User: The target is a glutaredoxin-like protein from Boreoeutheria.

Target sequence: MLWFQGNSMQLAKHSFLLLLRNLSASKTALPVLTLFTKDPCPLCDEAKEVLEPYRNRFILQEVDITLPENSAWYDRYKFDIPVFHLNGQFLMMHRVNLSKLEKQLQKLEQQGAGG

Starting antibody Fv, numbered sequentially along each chain: VH: EVQLQESGPSLVKPSQTLSLTCSVTGDSITNGYWSWIRKFPGNKLEYMGYIFYNGKTFYHPSLKSRISITRDTSKNQHYLQLSSVTTEDTATYYCANSRLAYWGEGTLVTVSA VL: DIVLTQSPATLSVTPGDSVSLSCRASQSVAIALHWYQQKSHESPRLLIKYASRSVSGIPSRFSGSGSGTDFTLSINSVETEDFGMYFCQQSNELPYTFGGGTKLEIK

Here is the predicted structure of the unmutated complex.
């Protein structure tokens, strides 16, 4: 792209090799677990504590449903937090179901490992 | 500190409805969910169900035709009703918070003619 | 329902002994397994949450281990106040269930 227009083949090649190493190191990219939350949310805080041993197996994304940009999520989930999506798909609400999470993580990890 | 206290009759006749109150101090029952558990003679514990902060409930499937858990948020109380009781419902009844970390003192309910 | 089987049913020990109590689940509960103590005429007292996590105010001689289906509560150097009933409880799926208990008694 812009690197090739700059005519530095060695810099582009080095950057490309670093990208390949990073892609190879993250070949089984971690799934994103989205927590729909607010402040305060005692059940959401408890859920994060429960999830702590699993933090190496997913990326936690928190969405504060009370922020103006999240009004659609507020309307949808205001009476049901904590709500969790895994890779954008609804997973669980109200409480953490560790067995369900474990199954989905194993499934995703096997797909990556098998690839 | 969260404190829970059960109250209600200690003696109920067969076929009647058992009614208990859980009074909560130190937390609002609009936070989390609030549970009922009972302990039978012989040390068997049974999770009966809960009421969630949005008012929705979960009931143990074996009890779902006879159990009702309700609340009054203005009194910070939640309630257990168990209809059509038999002597097999004789137990100590506890209320507890969502984490089952804080329990009431328990109230023994005897079902006897 | 997930059945939790505790063993032994009764454990007779002398103060100062170290003991282990077993809880086995009929299917995996991940780490959603908790331990309670109940002394005579008292409510259950949470000792260990999520298999191995400490609870504020609980003596350090209590510890837990395990995951999946096989869990252990350990008491290092039992004290006289430790005698009573011990229950495991799973919160992995509804309905929550309890084990049948282990009675810890003085030898």
């Amino acid at each position: 792209m812009l690197w090739f227009q700059g005519n530095s083949m060695q810099l582009a090649k080095h950057s490309f090799l670093l990208l390949l190493r990073n892609l190879s190191a993250s070949k089984t990219a971690l799934p994103v677990l989205t927590l729909f939350t607010k402040d305060p949310c005692p059940l959401c805080d408890e859920a994060k504590e429960v999830l702590e041993p699993y933090r190496n197996r997913f990326i936690l994304q928190e969405v504060d449903i009370t922020l103006p940009e999240n009004s659609a999520w507020y309307d949808r989930y205001k009476f049901d937090i904590p709500v969790f999506h895994l890779n954008g798909q609804f997973l669980m609400m109200h409480r953490v179901n560790l067995s369900k999470l474990e199954k989905q993580l194993q499934k995703l990890e096997q797909q990556g490992a098998g690839g | 500190e969260v404190q829970l206290q059960e109250s209600g009759p200690s003696l109920v006749k067969p076929s009647q409805t058992l009614s208990l109150t859980c009074s909560v101090t130190g937390d609002s029952i609009t936070n989390g969910y609030w549970s009922w558990i009972r302990k039978f003679p012989g040390n068997k514990l049974e999770y009966m169900g809960y009421i969630f902060y949005n008012g929705k409930t979960f009931y143990h499937p074996s009890l779902k035709s006879r159990i009702s858990i309700t609340r009054d948020t203005s009194k910070n109380q939640h309630y257990l009703q168990l209809s059509s009781v038999t002597t097999e419902d004789t137990a100590t009844y506890y209320c507890a918070n969502s984490r089952l970390a804080y329990w009431g003192e328990g109230t023994l309910v005897t079902v006897s003619a | 329902d997930i059945v939790l089987t505790q063993s032994p049913a009764t454990l007779s020990v002398t103060p100062g002994d170290s003991v282990s109590l077993s809880c086995r689940a009929s299917q995996s509960v991940a780490i959603a397994l908790h331990w309670y103590q109940q002394k005579s005429h008292e409510s259950p007292r949470l000792l260990i949450k999520y298999a191995s996590r400490s609870v504020s105010g609980i003596p350090s001689r209590f510890s837990g281990s395990g995951s999946g289906t096989d869990f252990t509560l350990s008491i290092n150097s039992v004290e006289t106040e430790d005698f009573g009933m011990y229950f495991c409880q799973q919160s992995n799926e509804l309905p929550y269930t309890f084990g049948g208990g282990t009675k810890l008694e003085i030898k």

All structures and effects on binding here are computed, not measured.

Does VL N92D bind more tightly or more loosely than the starting design?

Reply: More tightly, by prediction. In CDR-L3, N92 hydrogen-bonds to the target's R95 through its own backbone and to the backbone of S99, against which it also packs. Aspartate keeps these contacts and adds hydrogen bonds to N97, the L98 backbone and the S99 side chain. The target passes from loop into helix here, and a carboxylate probably suits the backbone NH groups exposed at the start of a helix. This design becomes the parent for further substitutions.

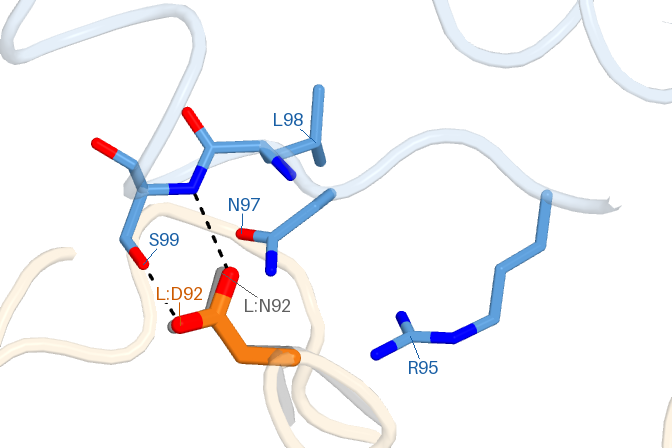
VL N92D beside target R95, N97, L98 and S99, with the old side chain gray, the new one orange and target residues blue. Throughout, dashed lines are the polar contacts of just the one model drawn; the discussion ignores those that don't recur across predictions.

User: What's the verdict on VL Y50T?

Reply: Very unfavourable, with much weaker predicted binding. The CDR-L2 tyrosine rests against V50 and L98, hydrophobic residues on the target's helices. With threonine, no reliable binding arrangement emerges, perhaps because it is too short to cover that patch. Y50 stays.

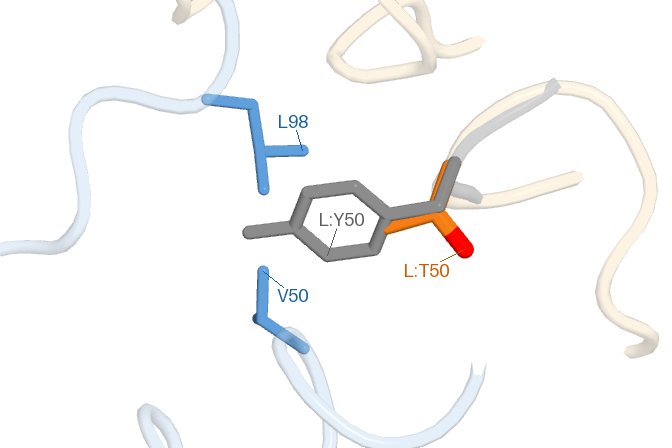
VL Y50T overlaid on the parent's pose, with target V50 and L98.

User: Where does VH N31Y land relative to the parent?

Reply: Far below it in the predictions, and the complex cannot be modelled with confidence. N31, in CDR-H1, has no consistent contact with the target, so lost contacts don't explain the drop. The substitution is discarded.

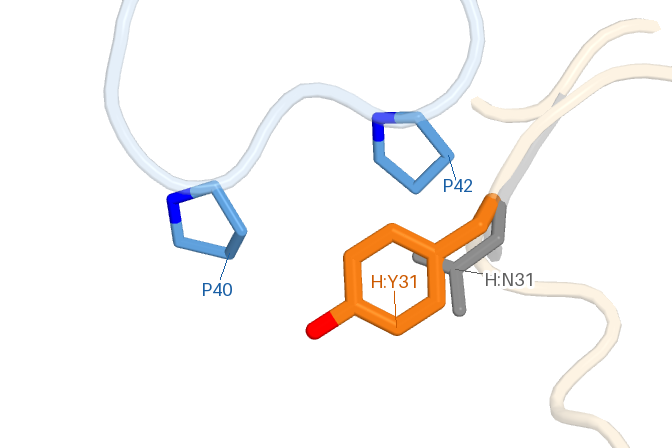
VH N31Y overlaid on the parent's pose, with target P40 and P42.

User: Is binding preserved with VH R99L?

Reply: Yes, it is predicted to be essentially preserved. The CDR-H3 arginine packs against the target's E46 and forms salt bridges with E46 and E49. Leucine keeps only the packing. Meanwhile VL R53 gains a salt bridge to E49, and the VL S28 backbone hydrogen-bonds to target S99, which may compensate. With no net gain, the parent keeps R99.

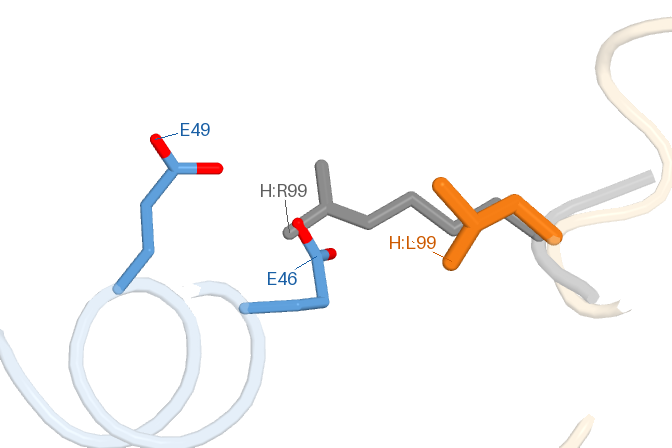
VH R99L beside target E46 and E49.

User: Does VH F52Y with VL D92Y bind more tightly or more loosely?

Reply: Far more loosely, according to the prediction. In the parent, F52 of CDR-H2 lies against the target's L43 and H94, while D92 hydrogen-bonds around S99. The variant has no dependable placement on the target. An added hydroxyl could crowd the first site and a bulky ring could disrupt the second, but their effects cannot be separated. Neither is kept.

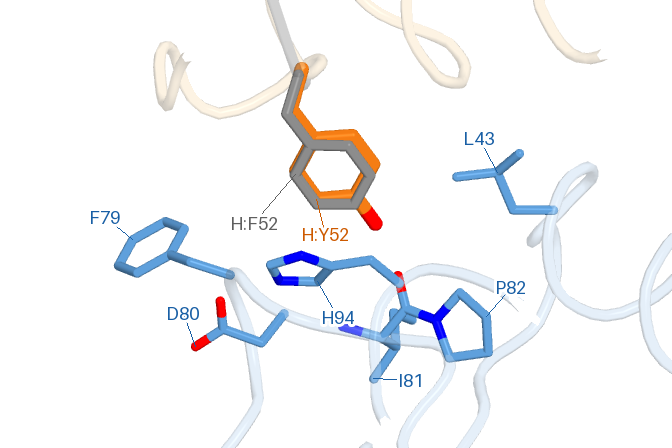
VH F52Y overlaid on the parent's pose, with target residues including L43, F79 and H94.

User: What's the verdict on VH G32L?

Reply: Strongly unfavourable for predicted binding. G32 in CDR-H1 only grazes the target's L43, and leucine leaves the binding mode unresolved. There may be no room for a large side chain, or the loop may need a backbone shape that glycine allows. Glycine remains.

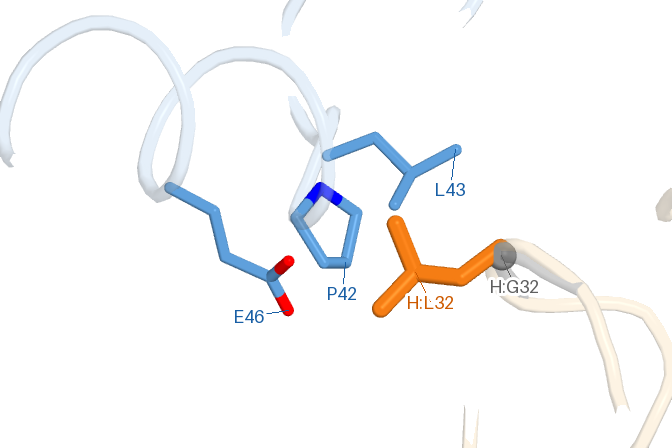
VH G32L overlaid on the parent's pose, with target P42, L43 and E46.

User: Where does VH S98D with VL D92G land?

Reply: Far below the parent, as computed, with no convincing complex. S98 in CDR-H3 sits at the edge of the target's L43 and E46, so aspartate could bring like charges together. Glycine at VL 92 removes the carboxylate that bonds to the target's L98 and S99. Either could be responsible, and both are dropped.

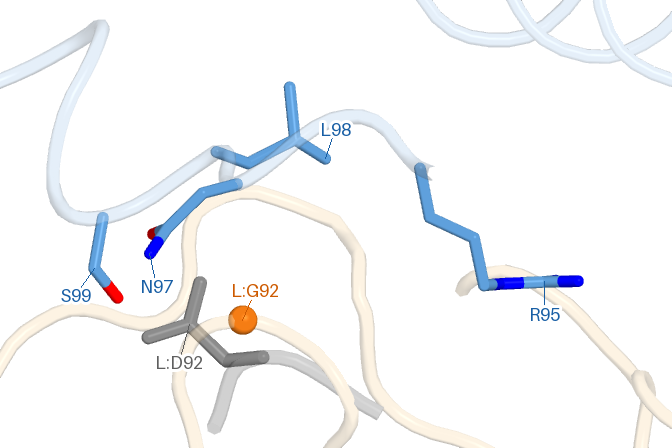
VL D92G beside target R95, N97, L98 and S99.

User: Is binding preserved with VL D92F?

Reply: No, predicted binding is greatly reduced, and the antibody finds no well-defined position. Phenylalanine cannot make aspartate's side-chain hydrogen bonds to the target's L98 and S99, and it needs more space. As a lone substitution, it supports the inference that this site prefers a small hydrogen-bond acceptor. D92 stays.

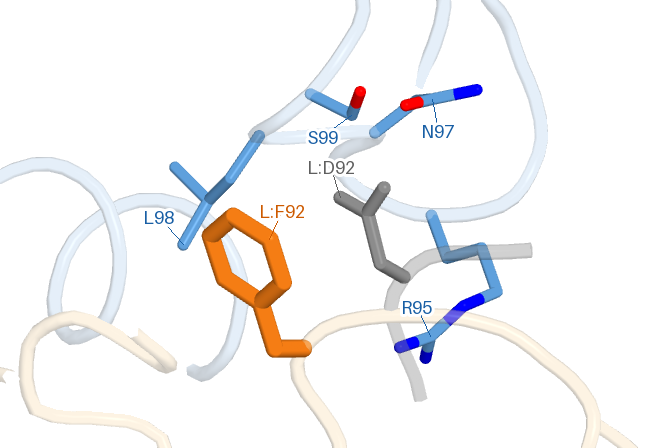
VL D92F beside target R95, N97, L98 and S99.

User: Does VH S98H bind more tightly or more loosely?

Reply: Neither; it is expected to bind about as well. Where serine only brushes the target, histidine packs against L43 and hydrogen-bonds to E46. However, VH Y33 loses its packing on L43, and the VL D92 backbone loses its bond to target N97. The gains and losses may cancel, and the parent is unchanged.

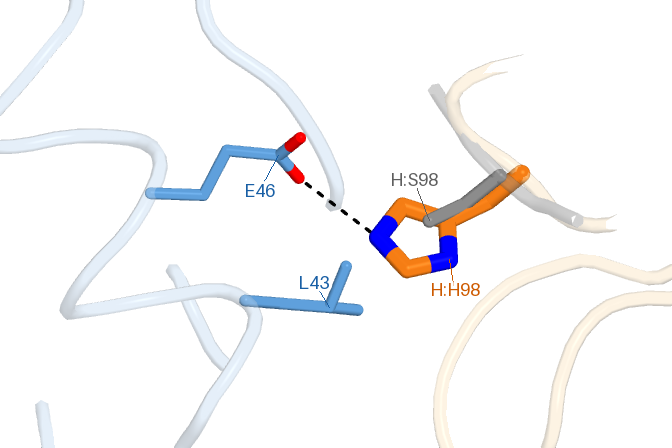
VH S98H beside target L43 and E46.

User: What's the verdict on VH Y33F with VL S91D?

Reply: Favourable: predicted binding improves. The contacts don't show why. Y33 in CDR-H1 packs against the target's L43, whereas F33 has no persistent contact in this design. In CDR-L3, the S91 backbone hydrogen-bonds to target R95, which D91 only just reaches. A negative charge near that arginine might help, but neither substitution can be credited alone. Both enter the new parent.

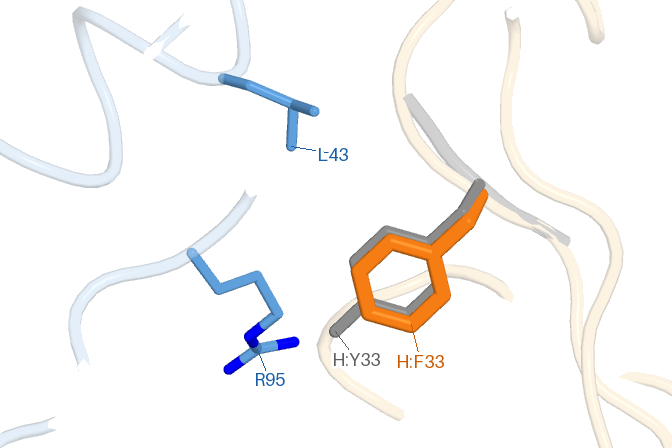
VH Y33F with target L43 and R95.

User: Where does VH Y53L land?

Reply: Below the parent in predicted binding. This CDR-H2 tyrosine packs against the target's L43, F79 and I81 and hydrogen-bonds to the I81 backbone. Leucine retains only L43, and a new salt bridge from VH K56 to target D80 evidently does not make up the difference. Reaching the F79 to I81 loop seems to take tyrosine's long ring and hydroxyl, so Y53 is retained.

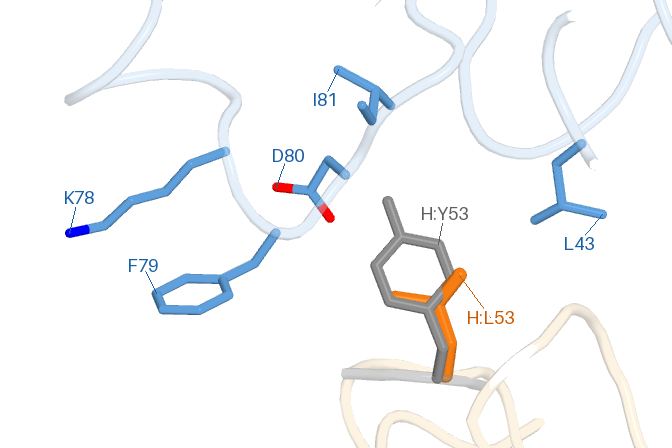
VH Y53L with target L43, K78, F79, D80 and I81.

User: Is binding preserved with VH K56Q?

Reply: Preserved and improved, the prediction says. In CDR-H2, lysine makes only glancing contact with the target's D80, and glutamine is similarly marginal at D80 and H94. Elsewhere, VH F33 now packs against target L43 and H94, while VL K49 loses its salt bridge to E49. The benefit may therefore be indirect, through better seating of F33. Q56 is carried forward.

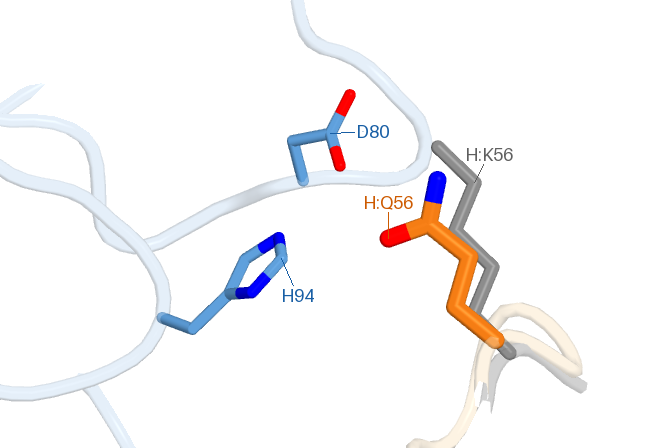
VH K56Q beside target D80 and H94.

User: Does VL I31Q bind more tightly or more loosely?

Reply: More tightly, as modelled. The CDR-L1 isoleucine packs against the target's L98, while glutamine merely skims Y54 and L98. VL R53, though, gains packing on target V50 and a hydrogen bond to its backbone, as VH F33 loses its packing on L43 and VL D92 its packing on S99. A small shift towards the V50 helix could account for the gain, although the contacts don't settle it. This design becomes the parent.

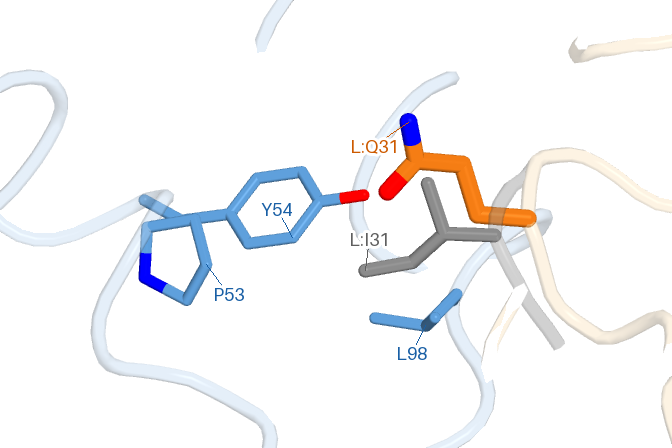
VL I31Q beside target P53, Y54 and L98.

User: What's the verdict on VL D91Y with VL D92H?

Reply: Very unfavourable, with a steep fall in predicted binding and no trustworthy pose. In the parent, the D91 backbone hydrogen-bonds to the target's R95, and D92 bonds to N97 and S99. Replacing both carboxylates with rings plausibly crowds this polar site, though each one's share is unknown. The aspartates stay.

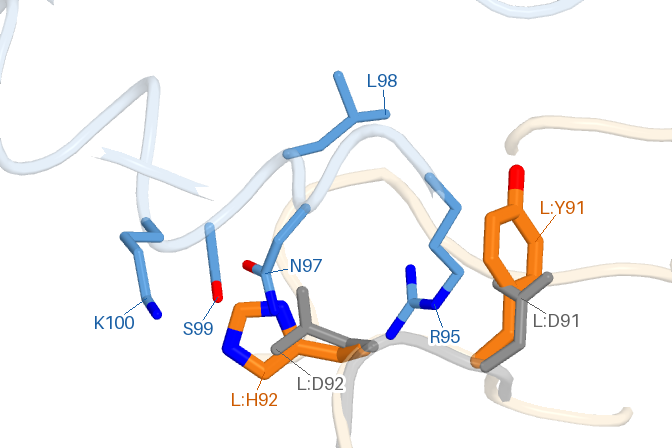
VL D91Y and D92H overlaid on the parent's pose, with target R95, N97, L98, S99 and K100.

User: Where does VH F33N land?

Reply: Far below the parent by prediction, with the complex left uncertain. F33 by now lies against the target's H94 and R95, whose flat side-chain groups suit an aromatic partner. Both tyrosine and phenylalanine support a modelled complex here, so small, polar asparagine probably lacks the necessary packing surface. F33 is kept.

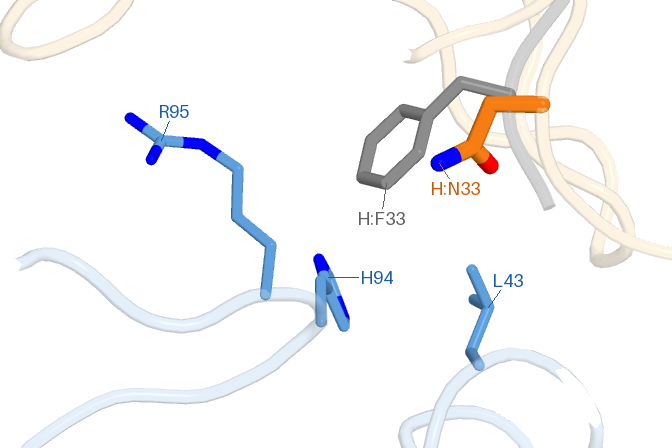
VH F33N overlaid on the parent's pose, with target L43, H94 and R95.

User: Is binding preserved with VH Q56Y and VL A30H?

Reply: No, computed binding drops sharply and no clear binding mode remains. Q56 lightly touches the target's D80 and H94, while A30 in CDR-L1 fits against L98 and S99. Histidine might overfill the alanine's space, but tyrosine could also be the cause. Neither is adopted.

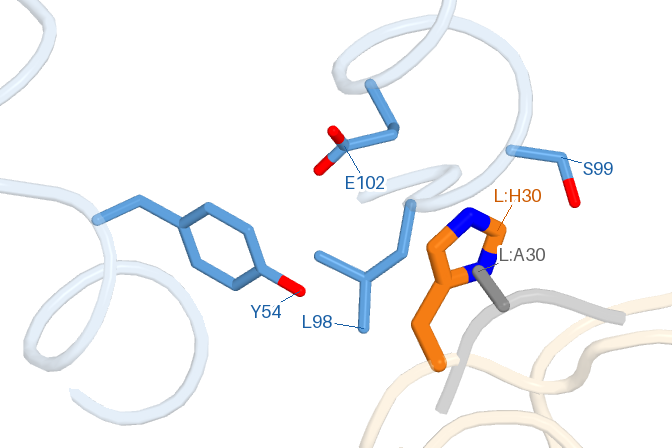
VL A30H beside target Y54, L98, S99 and E102.

User: Which design is best overall, and what does this target want from a binder?

Reply: The best carries VH Y33F and K56Q with VL I31Q, S91D and N92D. It is predicted to bind far better than the starting design, with a confidently modelled interface.

Its sequence: VH: EVQLQESGPSLVKPSQTLSLTCSVTGDSITNGFWSWIRKFPGNKLEYMGYIFYNGQTFYHPSLKSRISITRDTSKNQHYLQLSSVTTEDTATYYCANSRLAYWGEGTLVTVSA VL: DIVLTQSPATLSVTPGDSVSLSCRASQSVAQALHWYQQKSHESPRLLIKYASRSVSGIPSRFSGSGSGTDFTLSINSVETEDFGMYFCQQDDELPYTFGGGTKLEIK

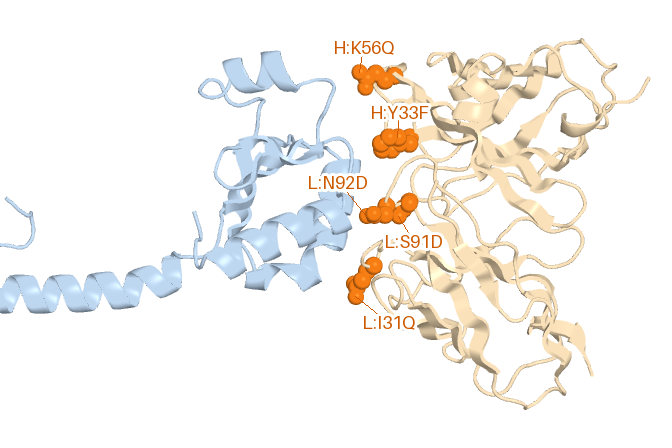
The whole final complex, with the target pale blue, the binder pale orange and side chains that differ from the start as orange spheres.

The predictions favor aromatic packing alongside precisely placed polar groups. On VH, F33 covers the target's H94 and R95, F52 meets L43 and H94, and Y53 spans L43, F79 and I81, bonding to the I81 backbone. VH N54 adds hydrogen bonds to target F79 and D80. On VL, Y50 covers the target's V50 and L98, R53 bonds to the E49 and V50 backbone, and little A30 sits against L98 and S99.

At the target's R95 to S99 stretch, they favor a small acceptor at VL 92, with aspartate the best tried, next to D91, whose benefit is seen only together with VH Y33F. Glutamine is preferred at the lightly touching VH 56 and VL 31. VH R99 pairs with target E46, but leucine does about as well, as does histidine at VH 98.

The predictions argue against replacing the rings at VH 33, VH 53 and VL 50 with smaller non-aromatic residues, and against bulky side chains at VH 31, VH 32 and VL 92.